The binder covered a sheet of strands, along with neighboring loops and both chain ends, on S-adenosylmethionine decarboxylase proenzyme from Katanobacteria. That surface mixes aromatic and aliphatic side chains with charged ones. The structures and effects on binding described here were presumably reasonable guesses from structure prediction, and none was measured.

Target sequence: MKIKKYHQIFDIDNCNKNIKDDQILRDTLQKIAAEVGTKVSEGPVNEECSPENSGYSGLCVVEHARVALQASGETNTIHADIFSFKEWDKEKILKLLLDTFSTKTSEVKNKEMWWG

Starting design, a helical minibinder of 93 residues: SEYDELIRKAKELLEEIEKDEEKDPRELVRKYFYRISLFLAAVNGMPPPTALDGLMIVKAYDLKTVEDVKEFLREELESILEEIERKKREAEN

Backbone model:
């Protein structure tokens, strides 16, 4: 059985201070999951926060997708990784991340592919 | 060539999967899905999908038997082989 899979990653550097706010990070993960998923089964299935390192790692699984969000306050970077066997609105996700975390000096890397 | 070595190793993995006598369908996914994904990542520069991603597919498509999972893994690896071969042809042009 051949299944088309879609994968997209975002890397943003030189992030603003929201990168260090666990609640903003948690809210962002949930917003991405809601945009990617058509049926929300659960909130984050795994979250790790490291106050000592200003780090966040969160993972949400929905019916046909999973979304990972990883942030480092030490490097002021955020990484989002979306894997799904259905498509989503990639421009909405990019806008959300930029509006929330970027600065004027941020560099954004956006890679996407599908296979199957 | 780099592509020829990847193709050879992917075919070896396909044989390994076919010969595996594992009786637990989910264990086959845990053992092999990431290893399959590494071949795709080698040519496309994306992070490799993980065992969690494979298990999500197994659950979503209700793959219950060793036979169903082996078919899924075989088709996945064959699809990735087609992509590697396509990249090889592009590099030659």
């Amino acid at each position: 059985m051949k299944i088309k899979k879609y994968h997209q990653i975002f890397d943003i550097d030189n992030c603003n201070k929201n990168i260090k706010d666990d609640q903003i990070l948690r809210d962002t993960l949930q917003k991405i999951a809601a945009e990617v998923g058509t049926k929300v089964s659960e909130g984050p299935v795994n979250e790790e926060c490291s106050p000592e390192n200003s780090g966040y790692s969160g993972l949400c699984v929905v019916e046909h997708a999973r979304v990972a969000l990883q942030a480092s306050g030490e490097t002021n970077t955020i990484h989002a990784d979306i894997f799904s066997f259905k498509e989503w609105d990639k421009e909405k996700i990019l806008k959300l991340l930029l509006d929330t975390f970027s600065t004027k000096t941020s560099e954004v890397k956006n890679k996407e592919m599908w296979w199957g | 060539s780099e592509y020829d070595e990847l193709i050879r190793k992917a075919k070896e993995l396909l044989e390994e999967i076919e010969k595996d006598e594992e009786k637990d369908p989910r264990e086959l996914v845990r053992k092999y899905f990431y290893r399959i994904s590494l071949f795709l990542a080698a040519v496309n520069g994306m992070p490799p999908p993980t065992a969690l991603d494979g298990l999500m597919i197994v659950k979503a498509y209700d793959l219950k038997t060793v036979e169903d999972v082996k078919e899924f893994l075989r088709e996945e690896l064959e699809s990735i082989l087609e992509e590697i071969e396509r990249k090889k042809r592009e590099a030659e042009n």

The binder met the target with its second helix, the loop after it, and its third and fourth helices. Each trial made one substitution in the best design so far, and a substitution was carried forward only if it improved the prediction.

In trial 1, after Met56 to Thr, the binder showed a large loss in predicted affinity relative to the starting design. Met56, on the third helix, had lain against the target's His64, Ala65, Arg66, Phe83 and Phe85. With threonine there, no reliable bound structure emerged. A short, branched, partly polar side chain probably could not span the patch that methionine covered.

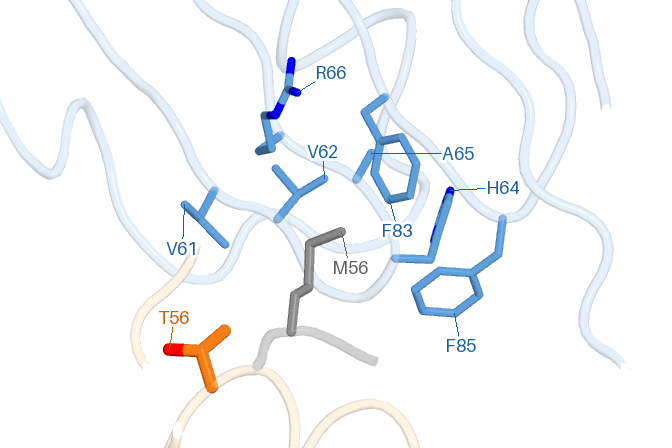
Met56 to Thr, laid onto the earlier design's pose, with the old side chain gray, the new one orange, and target residues including His64, Phe83 and Phe85 blue. Here and below, any dashes link polar atoms that lie close in one sampled model; the text goes by what most predictions agree on, which may be fewer bonds.

In the Met46 to Ile variant of trial 2, predicted recognition of the target was far poorer than in the starting design. From the loop after the second helix, Met46 had reached the target's His7, Gln8, Ile9, Lys111 and Met113. The variant could not be placed with confidence. Since isoleucine is also hydrophobic and similar in size, methionine's reach and flexibility seemed to matter.

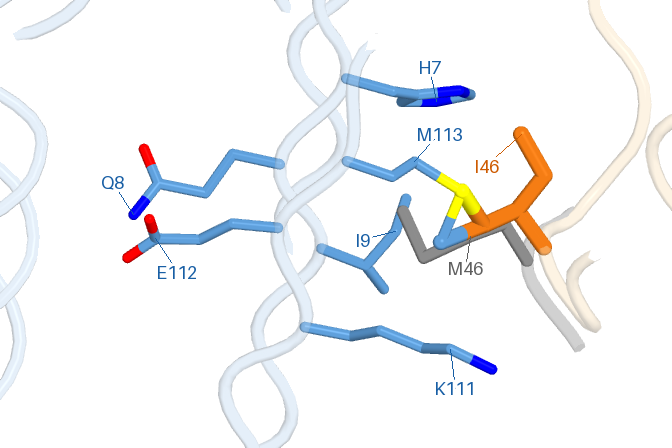
Met46 to Ile, with the target's His7, Ile9, Lys111 and Met113.

After Leu40 to Tyr in trial 3, the binder was expected to bind about as before. On the second helix, tyrosine kept leucine's packing against the target's Met113 and Trp115 and added a hydrogen bond to its His7, while some contacts shifted elsewhere. The new bond may simply have paid for the water it displaced. Leu40 stayed.

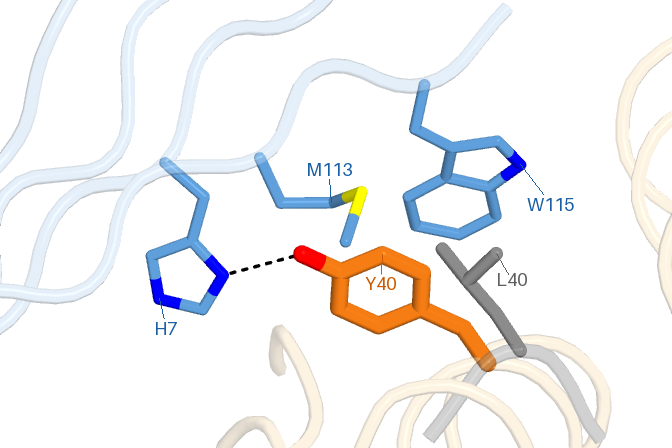
Leu40 to Tyr, with the target's His7, Met113 and Trp115.

For trial 4, the calculations indicated that Leu63 to Ile favored complex formation. This loop leucine had only grazed the target's Met1, and isoleucine made no lasting contact at all. The binder also lost Met46's contact with target Gln8 and Glu75's hydrogen bond to the backbone of target Lys2, so the contacts did not explain the gain. Ile63 was carried forward.

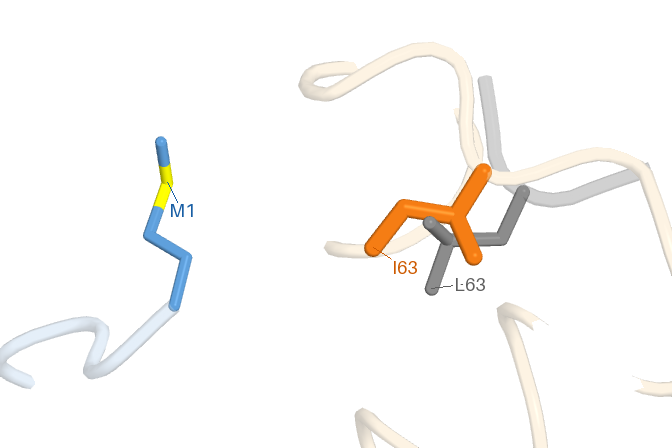
Leu63 to Ile, with the target's Met1.

With Met46 to Ser in trial 5, the binder's modelled hold on the target loosened sharply. Methionine had rested on the target's His7, Ile9, Lys111 and Met113, whereas the serine variant had no dependable binding position. Small, polar serine presumably left that stretch of the sheet uncovered.

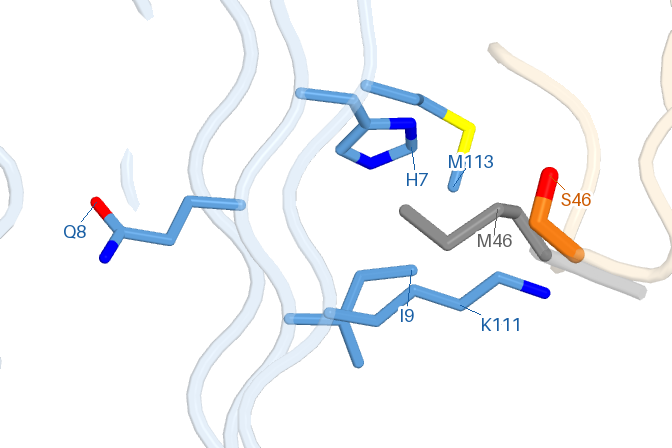
Met46 to Ser, near the target's His7, Ile9, Lys111 and Met113.

After Asp53 to Gln in trial 6, predicted affinity fell far below that of the best design so far. Asp53, on the third helix, had formed a salt bridge with the target's Arg66 and touched its Phe83. How the variant would sit on the target was left uncertain. Glutamine can form hydrogen bonds but is longer and uncharged, which suggested that polarity alone was not enough beside the arginine.

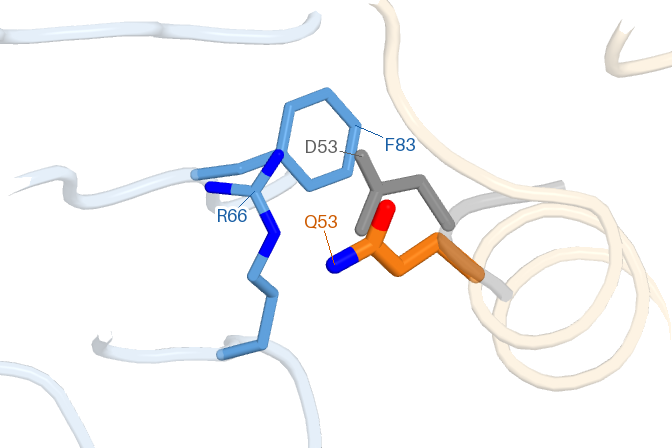
Asp53 to Gln, with the target's Arg66 and Phe83.

In trial 7, the Met46 to Asp variant was predicted to recognize the target much more poorly than the best design so far. No convincing arrangement replaced methionine's packing on the target's His7, Ile9, Lys111 and Met113. Although that lysine offered a possible charge partner, a short carboxylate was probably ill suited to the nonpolar surface around it.

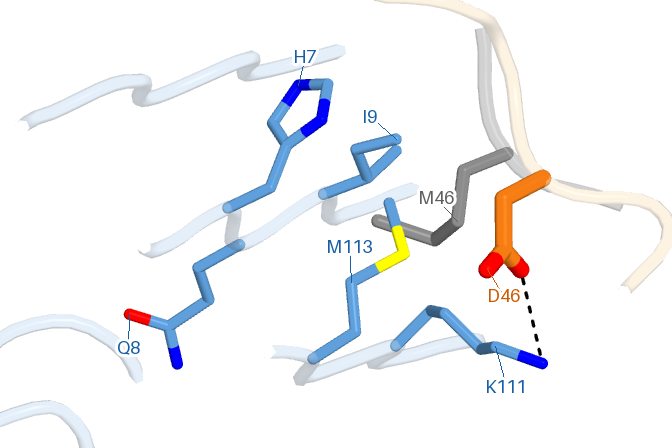
Met46 to Asp, beside the target's His7, Ile9, Lys111 and Met113.

After Leu40 to Glu in trial 8, the binder was expected to bind far more loosely. Leucine had leaned on the target's Met113 and Trp115, and with glutamate the complex could not be modelled reliably. Since the larger tyrosine had been tolerated, the likely trouble was placing a charge against those hydrophobic side chains.

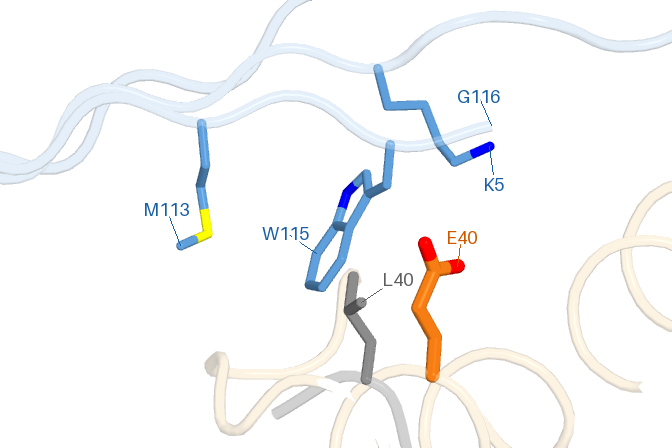
Leu40 to Glu, with the target's Lys5, Met113, Trp115 and Gly116.

In trial 9, the calculations indicated that Glu75 to Leu was roughly neutral toward complex formation. Glu75, on the fourth helix, had packed against the target's Met1 and hydrogen bonded to its backbone. Leucine kept only the packing, while the binder's Leu52 picked up a contact with target Leu59. Nonpolar contact may have offset the lost bond, and the substitution was not kept.

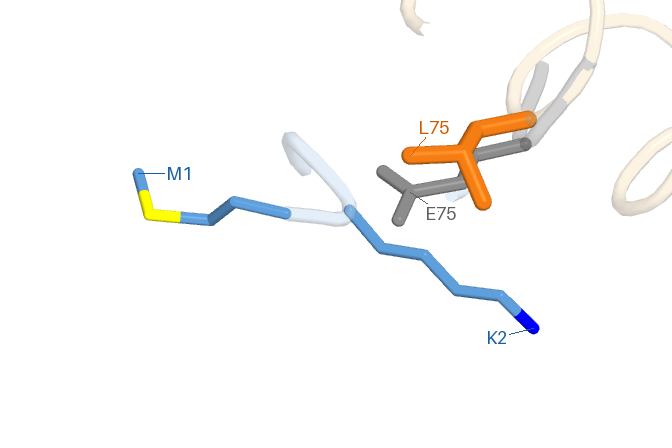
Glu75 to Leu, with the target's Met1 and Lys2.

With Asp53 to Val in trial 10, the predicted hold on the target became much weaker. Valine could not reproduce aspartate's salt bridge to the target's Arg66, and no trustworthy complex was obtained. A small hydrophobic side chain was apparently no substitute for the charge, even with the target's Phe83 nearby.

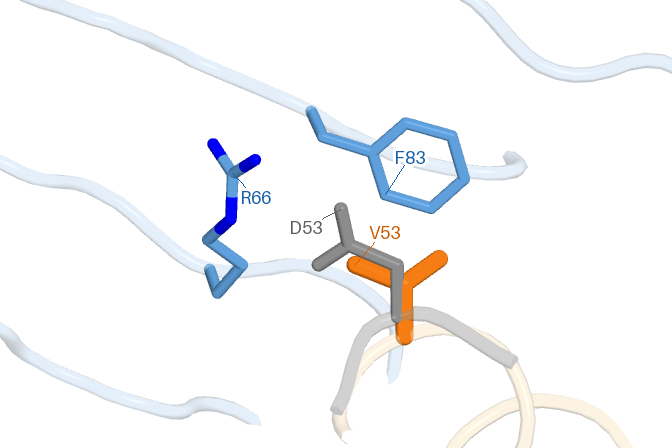
Asp53 to Val, beside the target's Arg66 and Phe83.

After Met56 to Phe in trial 11, the binder showed a steep drop in computed affinity relative to the best design so far. Methionine had fitted among the target's His64, Ala65, Phe83 and Phe85, but the variant found no well-defined position. With threonine also faring badly, this site seemed to call for a long, flexible chain that a rigid ring could not mimic, despite the aromatic neighbors.

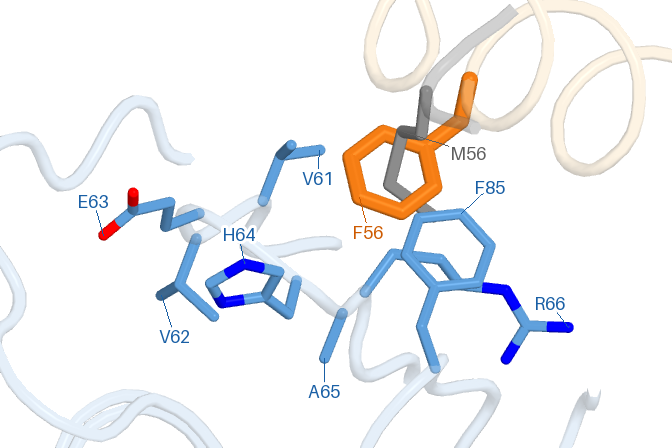
Met56 to Phe, with target residues including His64, Ala65, Arg66 and Phe85.

In the Glu75 to Asp variant of trial 12, predicted recognition of the target improved over the best design so far. Aspartate kept the hydrogen bond to the backbone of target Met1 but gave up the packing against that residue. The shorter side chain may have made the bond at less cost in flexibility, though no new contact accounted for the gain. Asp75 was carried forward alongside Ile63.

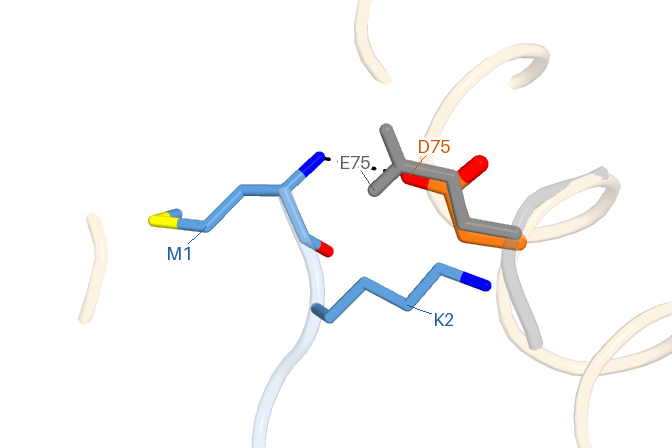
Glu75 to Asp, near the target's Met1 and Lys2.

After Asp53 to Trp in trial 13, the binder was predicted to bind much more loosely. Tryptophan spread over the target's Lys5, Phe83, Ser84 and Trp115, and the binder's Ser79 met target Gly116. However, the salt bridge to target Arg66 was gone, and the binder's Met56 lost touch with the target's His64, Phe83 and Phe85. The bulky ring seemed to win its contacts at the expense of more valuable ones.

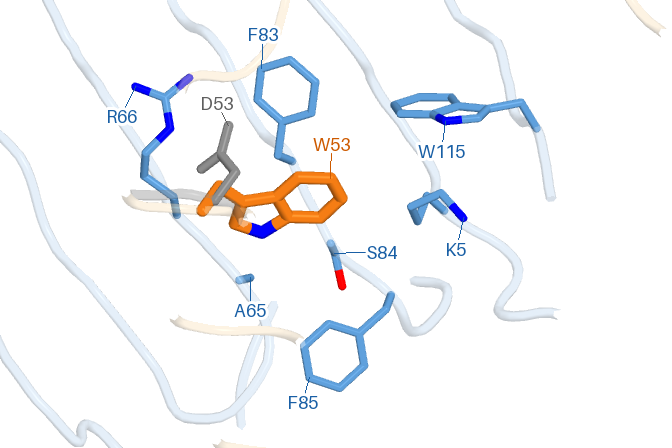
Asp53 to Trp, with target residues including Lys5, Arg66, Phe83, Ser84 and Trp115.

For trial 14, the calculations indicated that Glu76 to Asp made complex formation more favorable. On the fourth helix, aspartate preserved the packing and salt bridge with the target's Lys5 and the hydrogen bond to its Trp115. Elsewhere, binder Pro49 reached target His7, binder Ile57 reached target Ile3, and binder Glu71 hydrogen bonded to the backbone of target Met1, while binder Asn44 left target Met113. The shorter acid may have let the binder settle closer. Asp76 joined the retained substitutions.

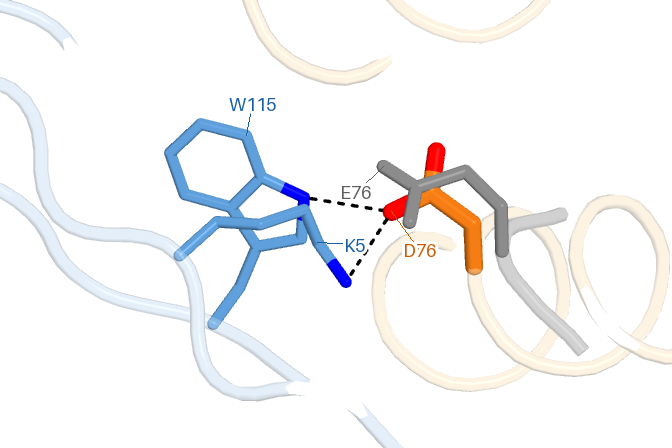
Glu76 to Asp, with the target's Lys5 and Trp115.

With Asp76 to His in trial 15, the binder's computed hold on the target loosened. Histidine lay against the target's Lys5 and Trp115 and kept the hydrogen bond to the tryptophan, but formed no salt bridge. Binder Pro49 also parted from target His7, and binder Asp75 from target Met1. Since both acids had paired with the lysine, the missing charge was the likeliest cause, and Asp76 stayed.

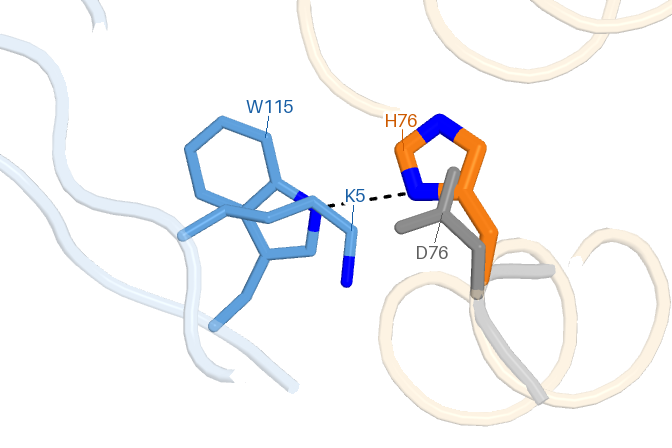
Asp76 to His, beside the target's Lys5 and Trp115.

After Asp53 to Tyr in trial 16, the binder showed a large loss in predicted affinity relative to the best design so far. Tyrosine touched the target's Lys5, Phe83 and Ser84 and hydrogen bonded to the backbone of its Ser84 and Phe85. Yet the salt bridge to target Arg66 disappeared, and among other shifts, binder Met56 came away from target His64 and Phe83. The loss of that charge pair was the probable common thread in all the replacements of Asp53.

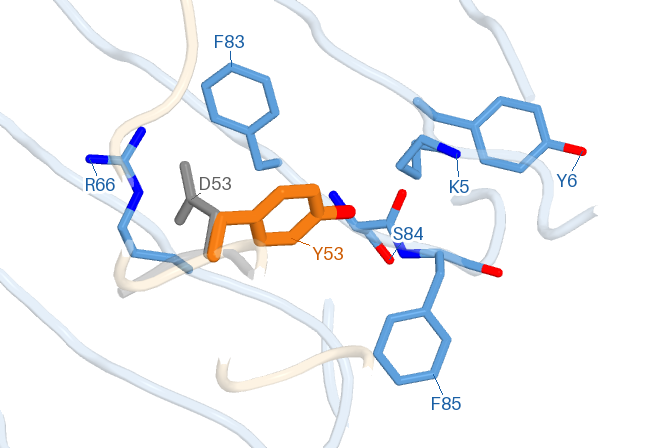
Asp53 to Tyr, with target residues including Lys5, Arg66, Phe83, Ser84 and Phe85.

The best design of the series combined Leu63 to Ile, Glu75 to Asp and Glu76 to Asp. It was predicted to bind far better than the starting design, and its interface was modelled with confidence.

Final sequence: SEYDELIRKAKELLEEIEKDEEKDPRELVRKYFYRISLFLAAVNGMPPPTALDGLMIVKAYDIKTVEDVKEFLRDDLESILEEIERKKREAEN

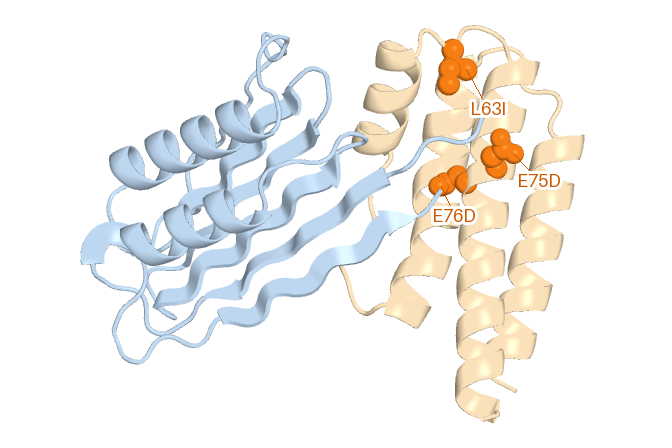
The whole final complex, with the target pale blue, the binder pale orange, and the side chains that differ from the start as orange spheres.

For this target, the predictions favored a binder anchored by flexible methionines and short acids. Met46 covered the strands around the target's His7, Ile9 and Lys111, and Met56 fitted among its His64, Ala65, Phe83 and Phe85. Asp53 paired with the target's Arg66, and Asp76 with its Lys5 and Trp115. Aspartate was preferred to glutamate both at binder position 76 and at position 75, facing the backbone of target Met1. Binder position 40 accepted leucine or tyrosine against target Trp115, and isoleucine was preferred to leucine at 63 for reasons the contacts did not reveal.

The predictions argued against branched or short polar residues at 46, threonine or a rigid ring at 56, a negative charge at 40, and giving up the acid at 53 or 76, even for a larger side chain that touched more of the target.